The target is a bacterial FAD synthase middle domain-containing protein.

Target sequence: MYIFPGVPEIFRQKFDAIKERFREQPYHLRSVFVRIGEGTLADFLNDLLKNYPLLLLGSYPEFSNPDYKVKVTLESKDGGYLERALTELVARLPRDAVVRIE

Starting nanobody, numbered sequentially along the chain: QVQLVESGGGSVQAGGSLRLSCAASGSILAIRTMGWFRQAPGKEREGVAALRWDDGSTYYANSVKGRFTVSLDNAKNTVYLQMNSLKPEDTALYYCAAALYYPDDALDPKEYSYWGQGTQVTVSA

In silico complex, binder last:
């Protein structure tokens, strides 16, 4: 006689505490969609981080969309800091490099 | 950051004229497109006129074409909306807005990141 082990799954997903902490510390996010390639973009992004070292910055190439080549994400807990970084980035990019911003 | 301050609103009789101004300050080198929007009570905000900062291209809603003119004074970083032949239907809160790129639809408010506080225009019959 054998007994299959039951898995009494009272698996409490305790992500509530994590959600509560993030709920009190909202991250601001802006996405910049650019038509220039990641290689060309890299110098602009590296320079931006020198002036905004607390900025969370992501770079995501898009290979299948003819309208843009890279999605750049800018994140910060400080909305004003984020908006200053965003406008500095756009001002330094070639004037027609940005397709849209979300 | 970009700050926008509208002025020039007021009350006028139908057939009259007004000129709105929008002074931009702050990170003005990031501005690519400026737009004028309006919102009447109980209605959605709608695009009225827009101007591309670099080449001066202009766009108008059909309801204002021929009556309204948008223009730019580069020296003052100020965009104007000249409103002629005003109708009671033009009564609304008018907003200036700035976009950080060149939208395909320059009259879509979702393309704009920075907004002024608005200036009231009232056109009496």
């Amino acid at each position: 006689m054998y007994i299959f082990p039951g898995v009494p799954e009272i698996f409490r997903q305790k992500f509530d505490a994590i959600k509560e902490r993030f709920r009190e510390q909202p991250y601001h996010l802006r996405s910049v969609f650019v038509r220039i390639g990641e290689g060309t973009l890299a110098d602009f992004l590296n320079d931006l981080l020198k002036n905004y070292p607390l900025l969370l910055l992501g770079s995501y190439p898009e290979f299948s969309n003819p309208d843009y080549k890279v999605k750049v994400t800018l994140e910060s807990k400080d909305g004003g800091y984020l908006e200053r970084a965003l406008t500095e980035l756009v001002a330094r990019l070639p004037r027609d490099a940005v397709v849209r911003i979300e | 950051q970009v700050q926008l301050v509208e002025s020039g609103g007021g009350s006028v009789q139908a057939g009259g004229s007004l000129r709105l101004s929008c002074a931009a300050s702050g990170s003005i080198l990031a501005i690519r497109t400026m737009g004028w929007f309006r919102q009447a009570p109980g209605k959605e905000r709608e695009g009225v006129a827009a101007l591309r900062w670099d080449d001066g291209s202009t766009y108008y809603a059909n309801s204002v074409k021929g009556r309204f003119t948008v223009s730019l004074d580069n020296a003052k970083n100020t965009v104007y909306l000249q409103m002629n032949s005003l109708k009671p239907e033009d009564t609304a809160l008018y907003y200036c807005a700035a976009a950080l790129y060149y939208p395909d639809d320059a009259l879509d408010p979702k393309e704009y990141s920075y907004w002024g506080q608005g200036t009231q225009v009232t056109v009496s019959a």

All structures and binding effects here are computed predictions that would take experiments to confirm.

## Design 1: S27R+L100S

In the starting nanobody, which serves as the first template, S27 in CDR1 hydrogen-bonds to target T87, and L100 in CDR3 rests on target L86, V90 and I101. The predicted change in binding for S27R+L100S is a large decrease. No reliable pose emerges. Serine probably leaves the hydrophobic patch uncovered, though either swap could be responsible.

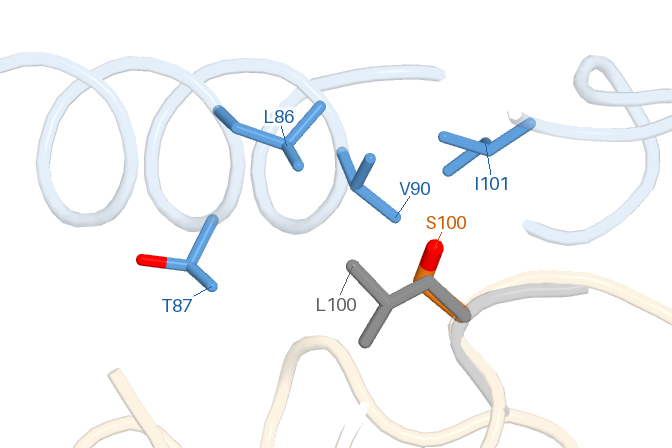
L100S overlaid on the template's pose near target L86, T87, V90 and I101, with the old side chain gray, the new one orange and target residues blue. Dashes in these pictures mark polar contacts in a single prediction; the text goes by what most predictions agree on, which may be fewer bonds.

## Design 2: Y101N+Y114W

In CDR3, Y101 lies along target V98 to I101, while Y114 hydrogen-bonds to target E83 and leans on T87. Applied to the template, Y101N+Y114W strongly disfavors predicted binding. The binder cannot be placed with confidence. Asparagine may be too small to cover the strand, or tryptophan too bulky beside the helix.

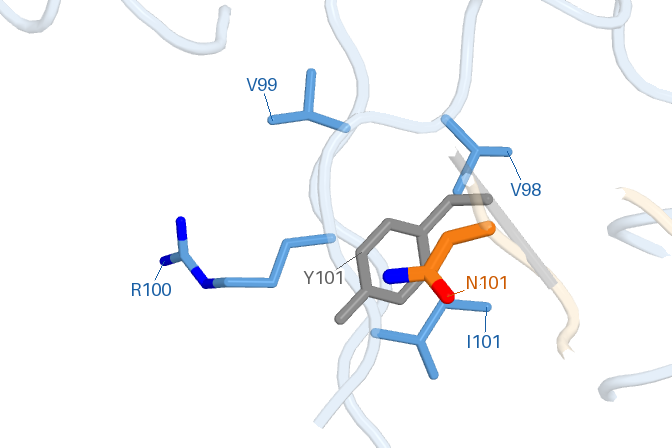
Y101N beside target V98, V99, R100 and I101.

## Design 3: L29A+W53D

L29 in CDR1 only grazes target A91 and R95, and W53 in CDR2 just reaches that same arginine. Prediction places L29A+W53D above the template, and it becomes the new template. A29 remains peripheral, but D53 forms a salt bridge with target R95. That charge pairing is the likely gain, although the swaps are not separated here.

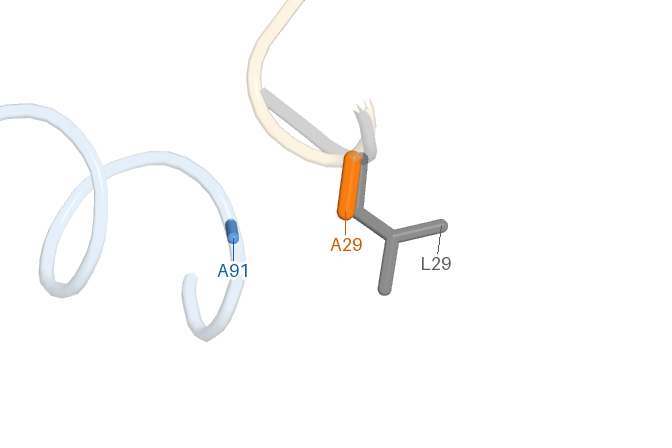
L29A beside target A91.

## Design 4: A30N+Y114L

A30 in CDR1 sits against target helix residues T87, V90 and A91, and binder Y114 contacts E83 and T87 on that helix. The A30N+Y114L variant is predicted to bind much worse. It has no dependable pose. Asparagine may crowd a spot suited to a methyl group, and leucine cannot supply tyrosine's hydrogen bond.

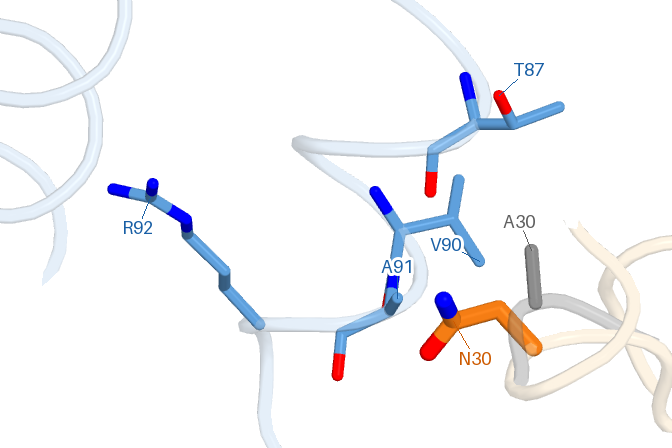
A30N overlaid on the template's pose near target T87, V90, A91 and R92.

## Design 5: L100Y+Y114F

Binder L100 covers target L86, V90 and I101, and binder Y114 hydrogen-bonds to target E83. The computed verdict on L100Y+Y114F is a severely impaired binder. Its placement is uncertain. Tyrosine may overfill the leucine's site, while phenylalanine keeps the ring at 114 but lacks the hydroxyl.

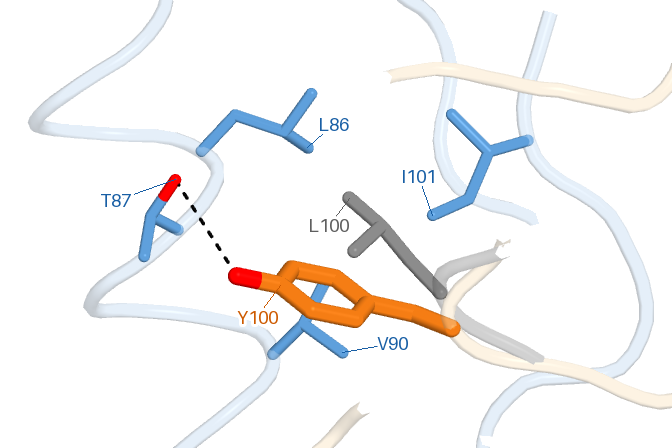
L100Y beside target L86, T87, V90 and I101.

## Design 6: L100Y+Y101D

Binder L100 and Y101 together span the target's hydrophobic patch and its V98 to I101 stretch. With L100Y+Y101D, predicted binding drops steeply. No trustworthy complex results. Aspartate might seem a partner for target R100, but it gives up a broad aromatic surface, and the added bulk at binder position 100 may also hurt.

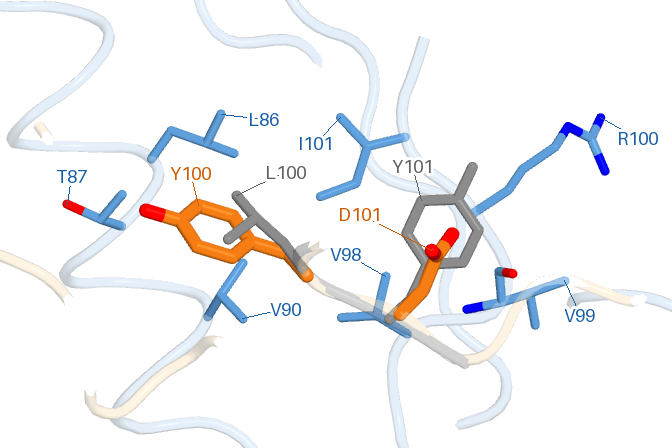
L100Y+Y101D overlaid on the template's pose near target L86, T87, V90 and V98 to I101.

## Design 7: D53G+Y101L

Binder D53 pairs with target R95, and binder Y101 covers target V98 to I101. On this template, D53G+Y101L is expected to disfavor binding heavily. The pose is unresolved. Glycine cannot make the salt bridge, and leucine, though hydrophobic, may be a poor substitute for a flat ring.

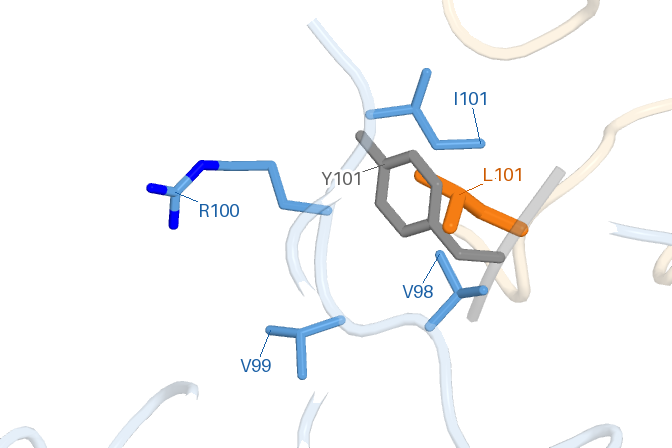
Y101L beside target V98 to I101.

## Design 8: Y101H+Y102E

Binder Y101 lies on the target strand, while its CDR3 neighbor Y102 brushes target R95 and D96. Modelling puts Y101H+Y102E far below the template. There is no credible pose to inspect. Histidine offers a smaller, more polar ring, and glutamate could be repelled by target D96.

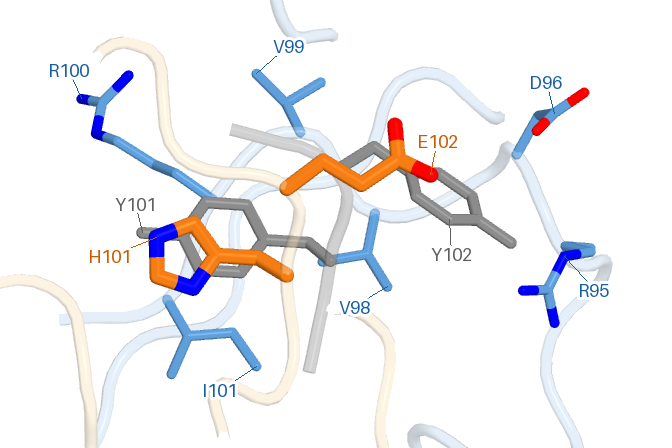
Y101H+Y102E beside target R95, D96 and V98 to I101.

## Design 9: S27K+M34I

Binder S27 hydrogen-bonds to target T87, whereas M34, also in CDR1, has no consistent target contact. The S27K+M34I variant is predicted to bind better and becomes the template.

K27 lies along target T87, E88 and A91 and forms a salt bridge with E88. Binder Y114 also gains packing against target E83, while I34 stays out of the interface. Lysine's reach and charge plausibly outweigh the lost hydrogen bond, but an indirect contribution from I34 is possible.

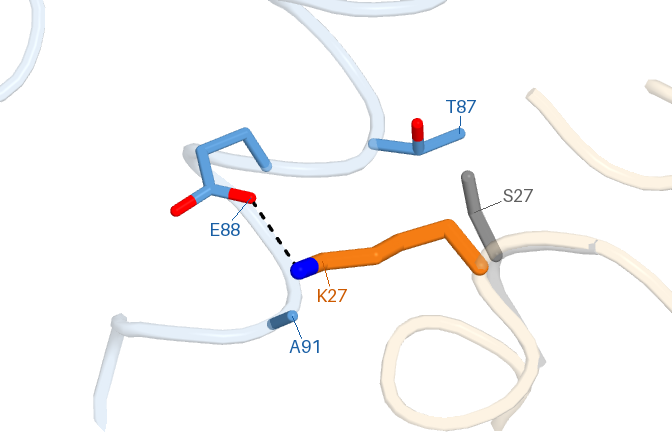
S27K beside target T87, E88 and A91.

## Design 10: Y101Q+Y114K

Binder Y101 covers the target strand, and binder Y114 presses on target E83 and T87, hydrogen-bonding to the glutamate. The predicted verdict on Y101Q+Y114K is a greatly weakened binder. No clear pose is found. Lysine could in principle pair with target E83, but flexible polar chains probably cannot replace the packing of these rings.

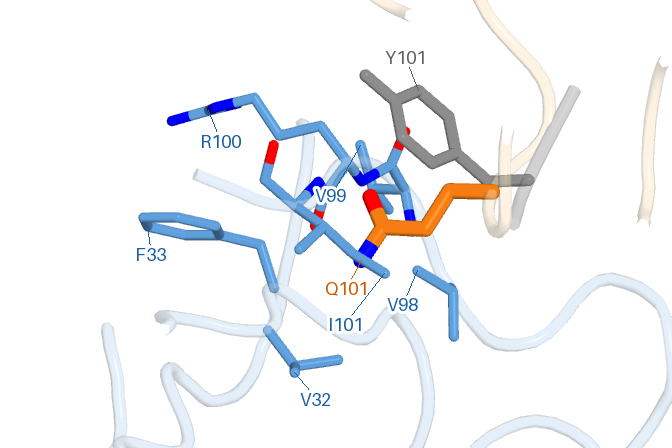
Y101Q overlaid on the template's pose near target V32, F33 and V98 to I101.

## Design 11: S113L

S113 in CDR3 hydrogen-bonds to target R30. The computed change in binding for S113L is an increase, and the swap joins the template. L113 gives up the hydrogen bond and settles against target I101. It likely extends the hydrophobic contact that binder L100 and Y101 already make there, which appears to be worth more than the polar bond.

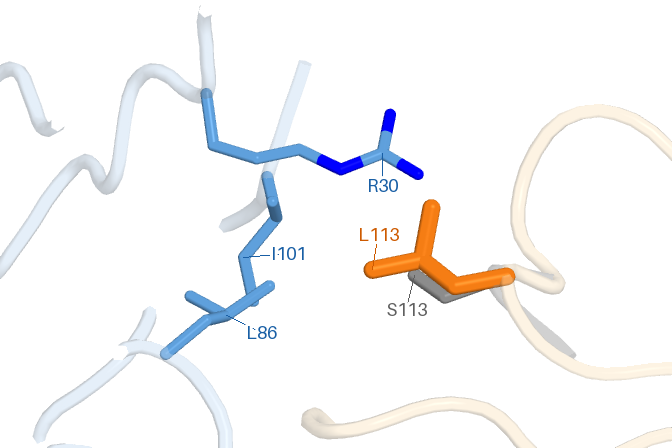
S113L beside target R30, L86 and I101.

## Design 12: K27S+Y101H

Binder K27 bridges to target E88, and binder Y101 reaches from target V98 to I101. Applied to the template, K27S+Y101H disfavors predicted binding. S27 recovers its hydrogen bond to target T87 but has no salt bridge, and H101 touches target V98 to R100 without reaching I101. Both losses may contribute.

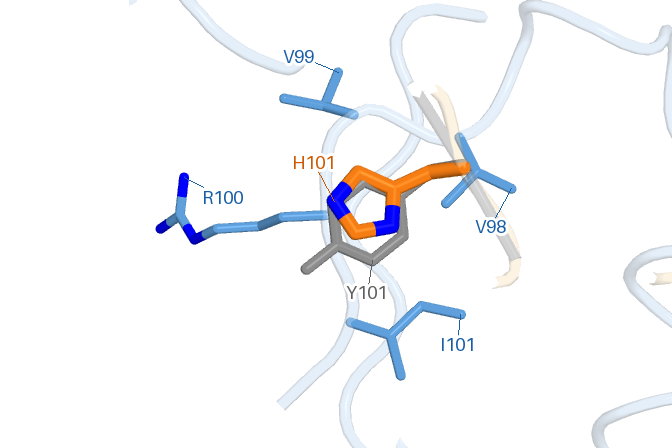
Y101H beside target V98 to I101.

## Design 13: Y101W

Binder Y101 contacts target V98, V99, R100 and I101. The calculation places Y101W far below the template. W101 keeps only target V99 and R100. Elsewhere, binder L113 leaves target I101, framework Q1 loses its backbone hydrogen bond to target T87, and binder Y114 moves its hydrogen bond from target E83 to T87. The larger ring seems to push the interface out of alignment.

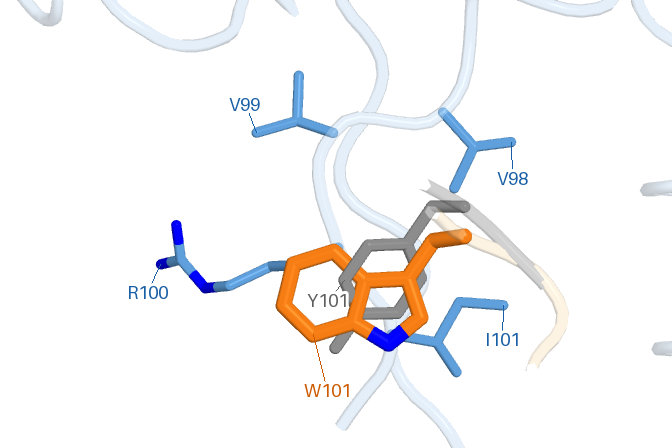
Y101W beside target V98 to I101.

## Design 14: L100E

Binder L100 nestles among target L86, V90 and I101. The L100E variant is expected to bind far worse. It yields no convincing pose, probably because burying a charge among nonpolar side chains is costly. Together with the paired serine and tyrosine swaps, this suggests a need for both hydrophobicity and moderate size.

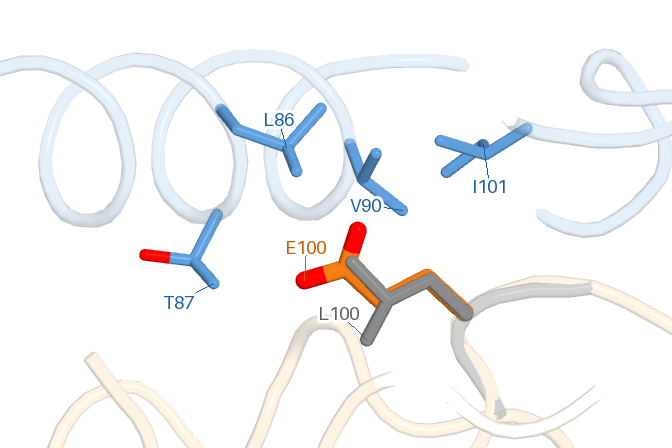
L100E overlaid on the template's pose near target L86, T87, V90 and I101.

## Design 15: I31Y

I31 in CDR1 makes only glancing contact with target R95. The modelled verdict on I31Y is a badly impaired binder. Y31 finds no lasting contact, binder K27 loses its packing on target T87 and its bridge to E88, and binder Q1 loses its hydrogen bond to target T87. The isoleucine may support the loop shape that positions those residues.

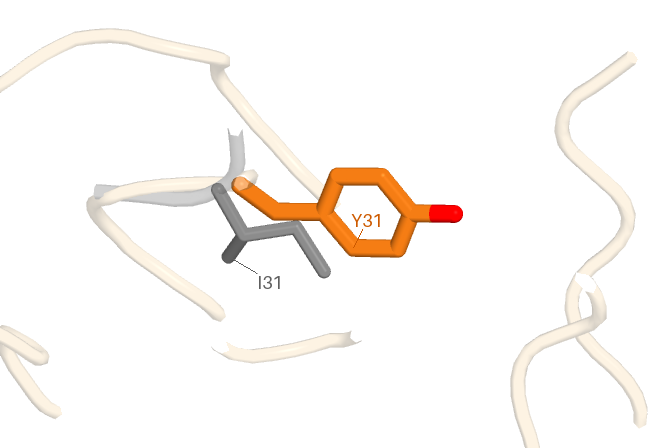
I31Y, with no target residue close enough to be drawn.

## Design 16: D53Q

Binder D53 forms the salt bridge with target R95. For D53Q, predicted binding falls sharply. The complex has no reliable arrangement. Neutral glutamine cannot keep the charge pairing, but the starting design holds a pose with tryptophan here, so the lost bridge does not fully explain the size of the drop.

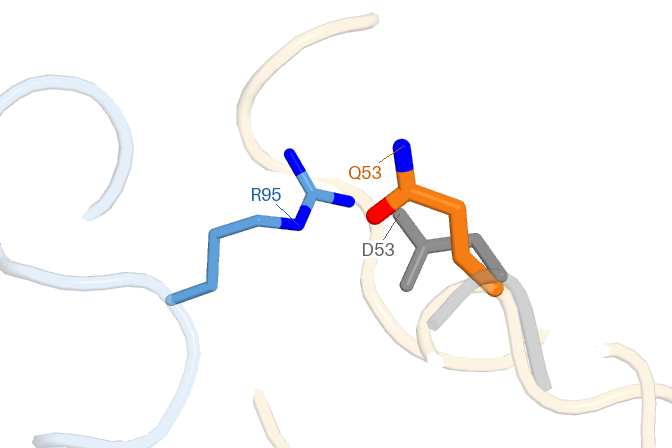
D53Q overlaid on the template's pose near target R95.

## Design 17: R32T+Y102N

R32 in CDR1 hydrogen-bonds to the backbone of target V90 and R95, and lies against R95 despite their like charges. Binder Y102 skims target R95 and D96. In the template, R32T+Y102N strongly disfavors computed binding. No pose is well supported. Threonine removes the charge repulsion but is probably too short for the backbone bonds, and the share due to Y102N is unknown.

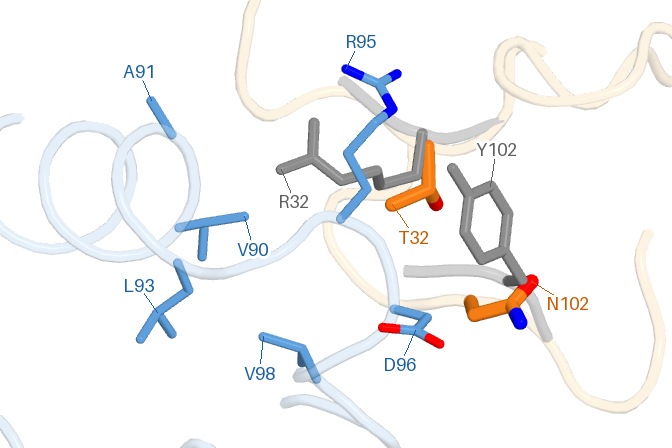
R32T+Y102N overlaid on the template's pose near target V90, A91, L93, R95, D96 and V98.

## Design 18: D53W+Y102L

Binder D53 pairs with target R95, and binder Y102 lightly contacts target R95 and D96. Prediction ranks D53W+Y102L below the template. W53 only grazes the arginine, and L102 has no consistent contact. Losing the salt bridge is the likely cost, though the contacts do not explain why this pair fares less badly than D53Q.

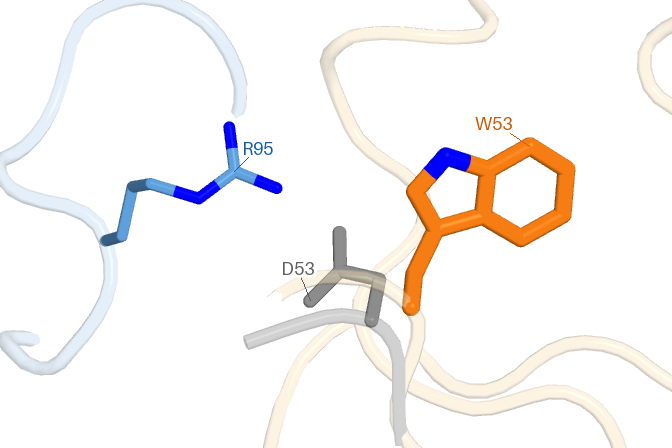
D53W beside target R95.

## Final design and target preferences

The best design is design 11, which carries S27K+L29A+M34I+W53D+S113L. It is predicted to bind far better than the starting nanobody, with a confidently modelled interface.

Final sequence: QVQLVESGGGSVQAGGSLRLSCAASGKIAAIRTIGWFRQAPGKEREGVAALRDDDGSTYYANSVKGRFTVSLDNAKNTVYLQMNSLKPEDTALYYCAAALYYPDDALDPKEYLYWGQGTQVTVSA

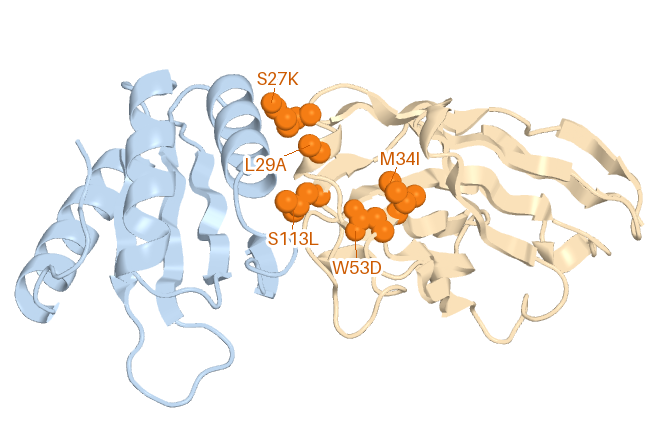
The final complex, with the target pale blue, the binder pale orange and the side chains that differ from the start as orange spheres.

The predictions favor a closely fitted hydrophobic center in CDR3: leucine at 100 against target L86, V90 and I101, tyrosine at 101 along target V98 to I101, and leucine at 113 against target I101. Around it they favor complementary charges, with lysine at 27 for target E88 and aspartate at 53 for target R95.

They also support keeping the binder's small A30 against the helix, its long R32 for bonds to the target backbone, and Y114 for packing and hydrogen bonding at target E83, although these positions are only tested in paired swaps. Framework Q1 also contacts the helix but is never varied.

The changes to avoid, on these predictions, are a charge at binder position 100, a larger ring at 101, loss of the acid at 53, and a bulky aromatic at 31, even though that position hardly meets the target. No design that replaces L100, Y101 or Y114 matches its template.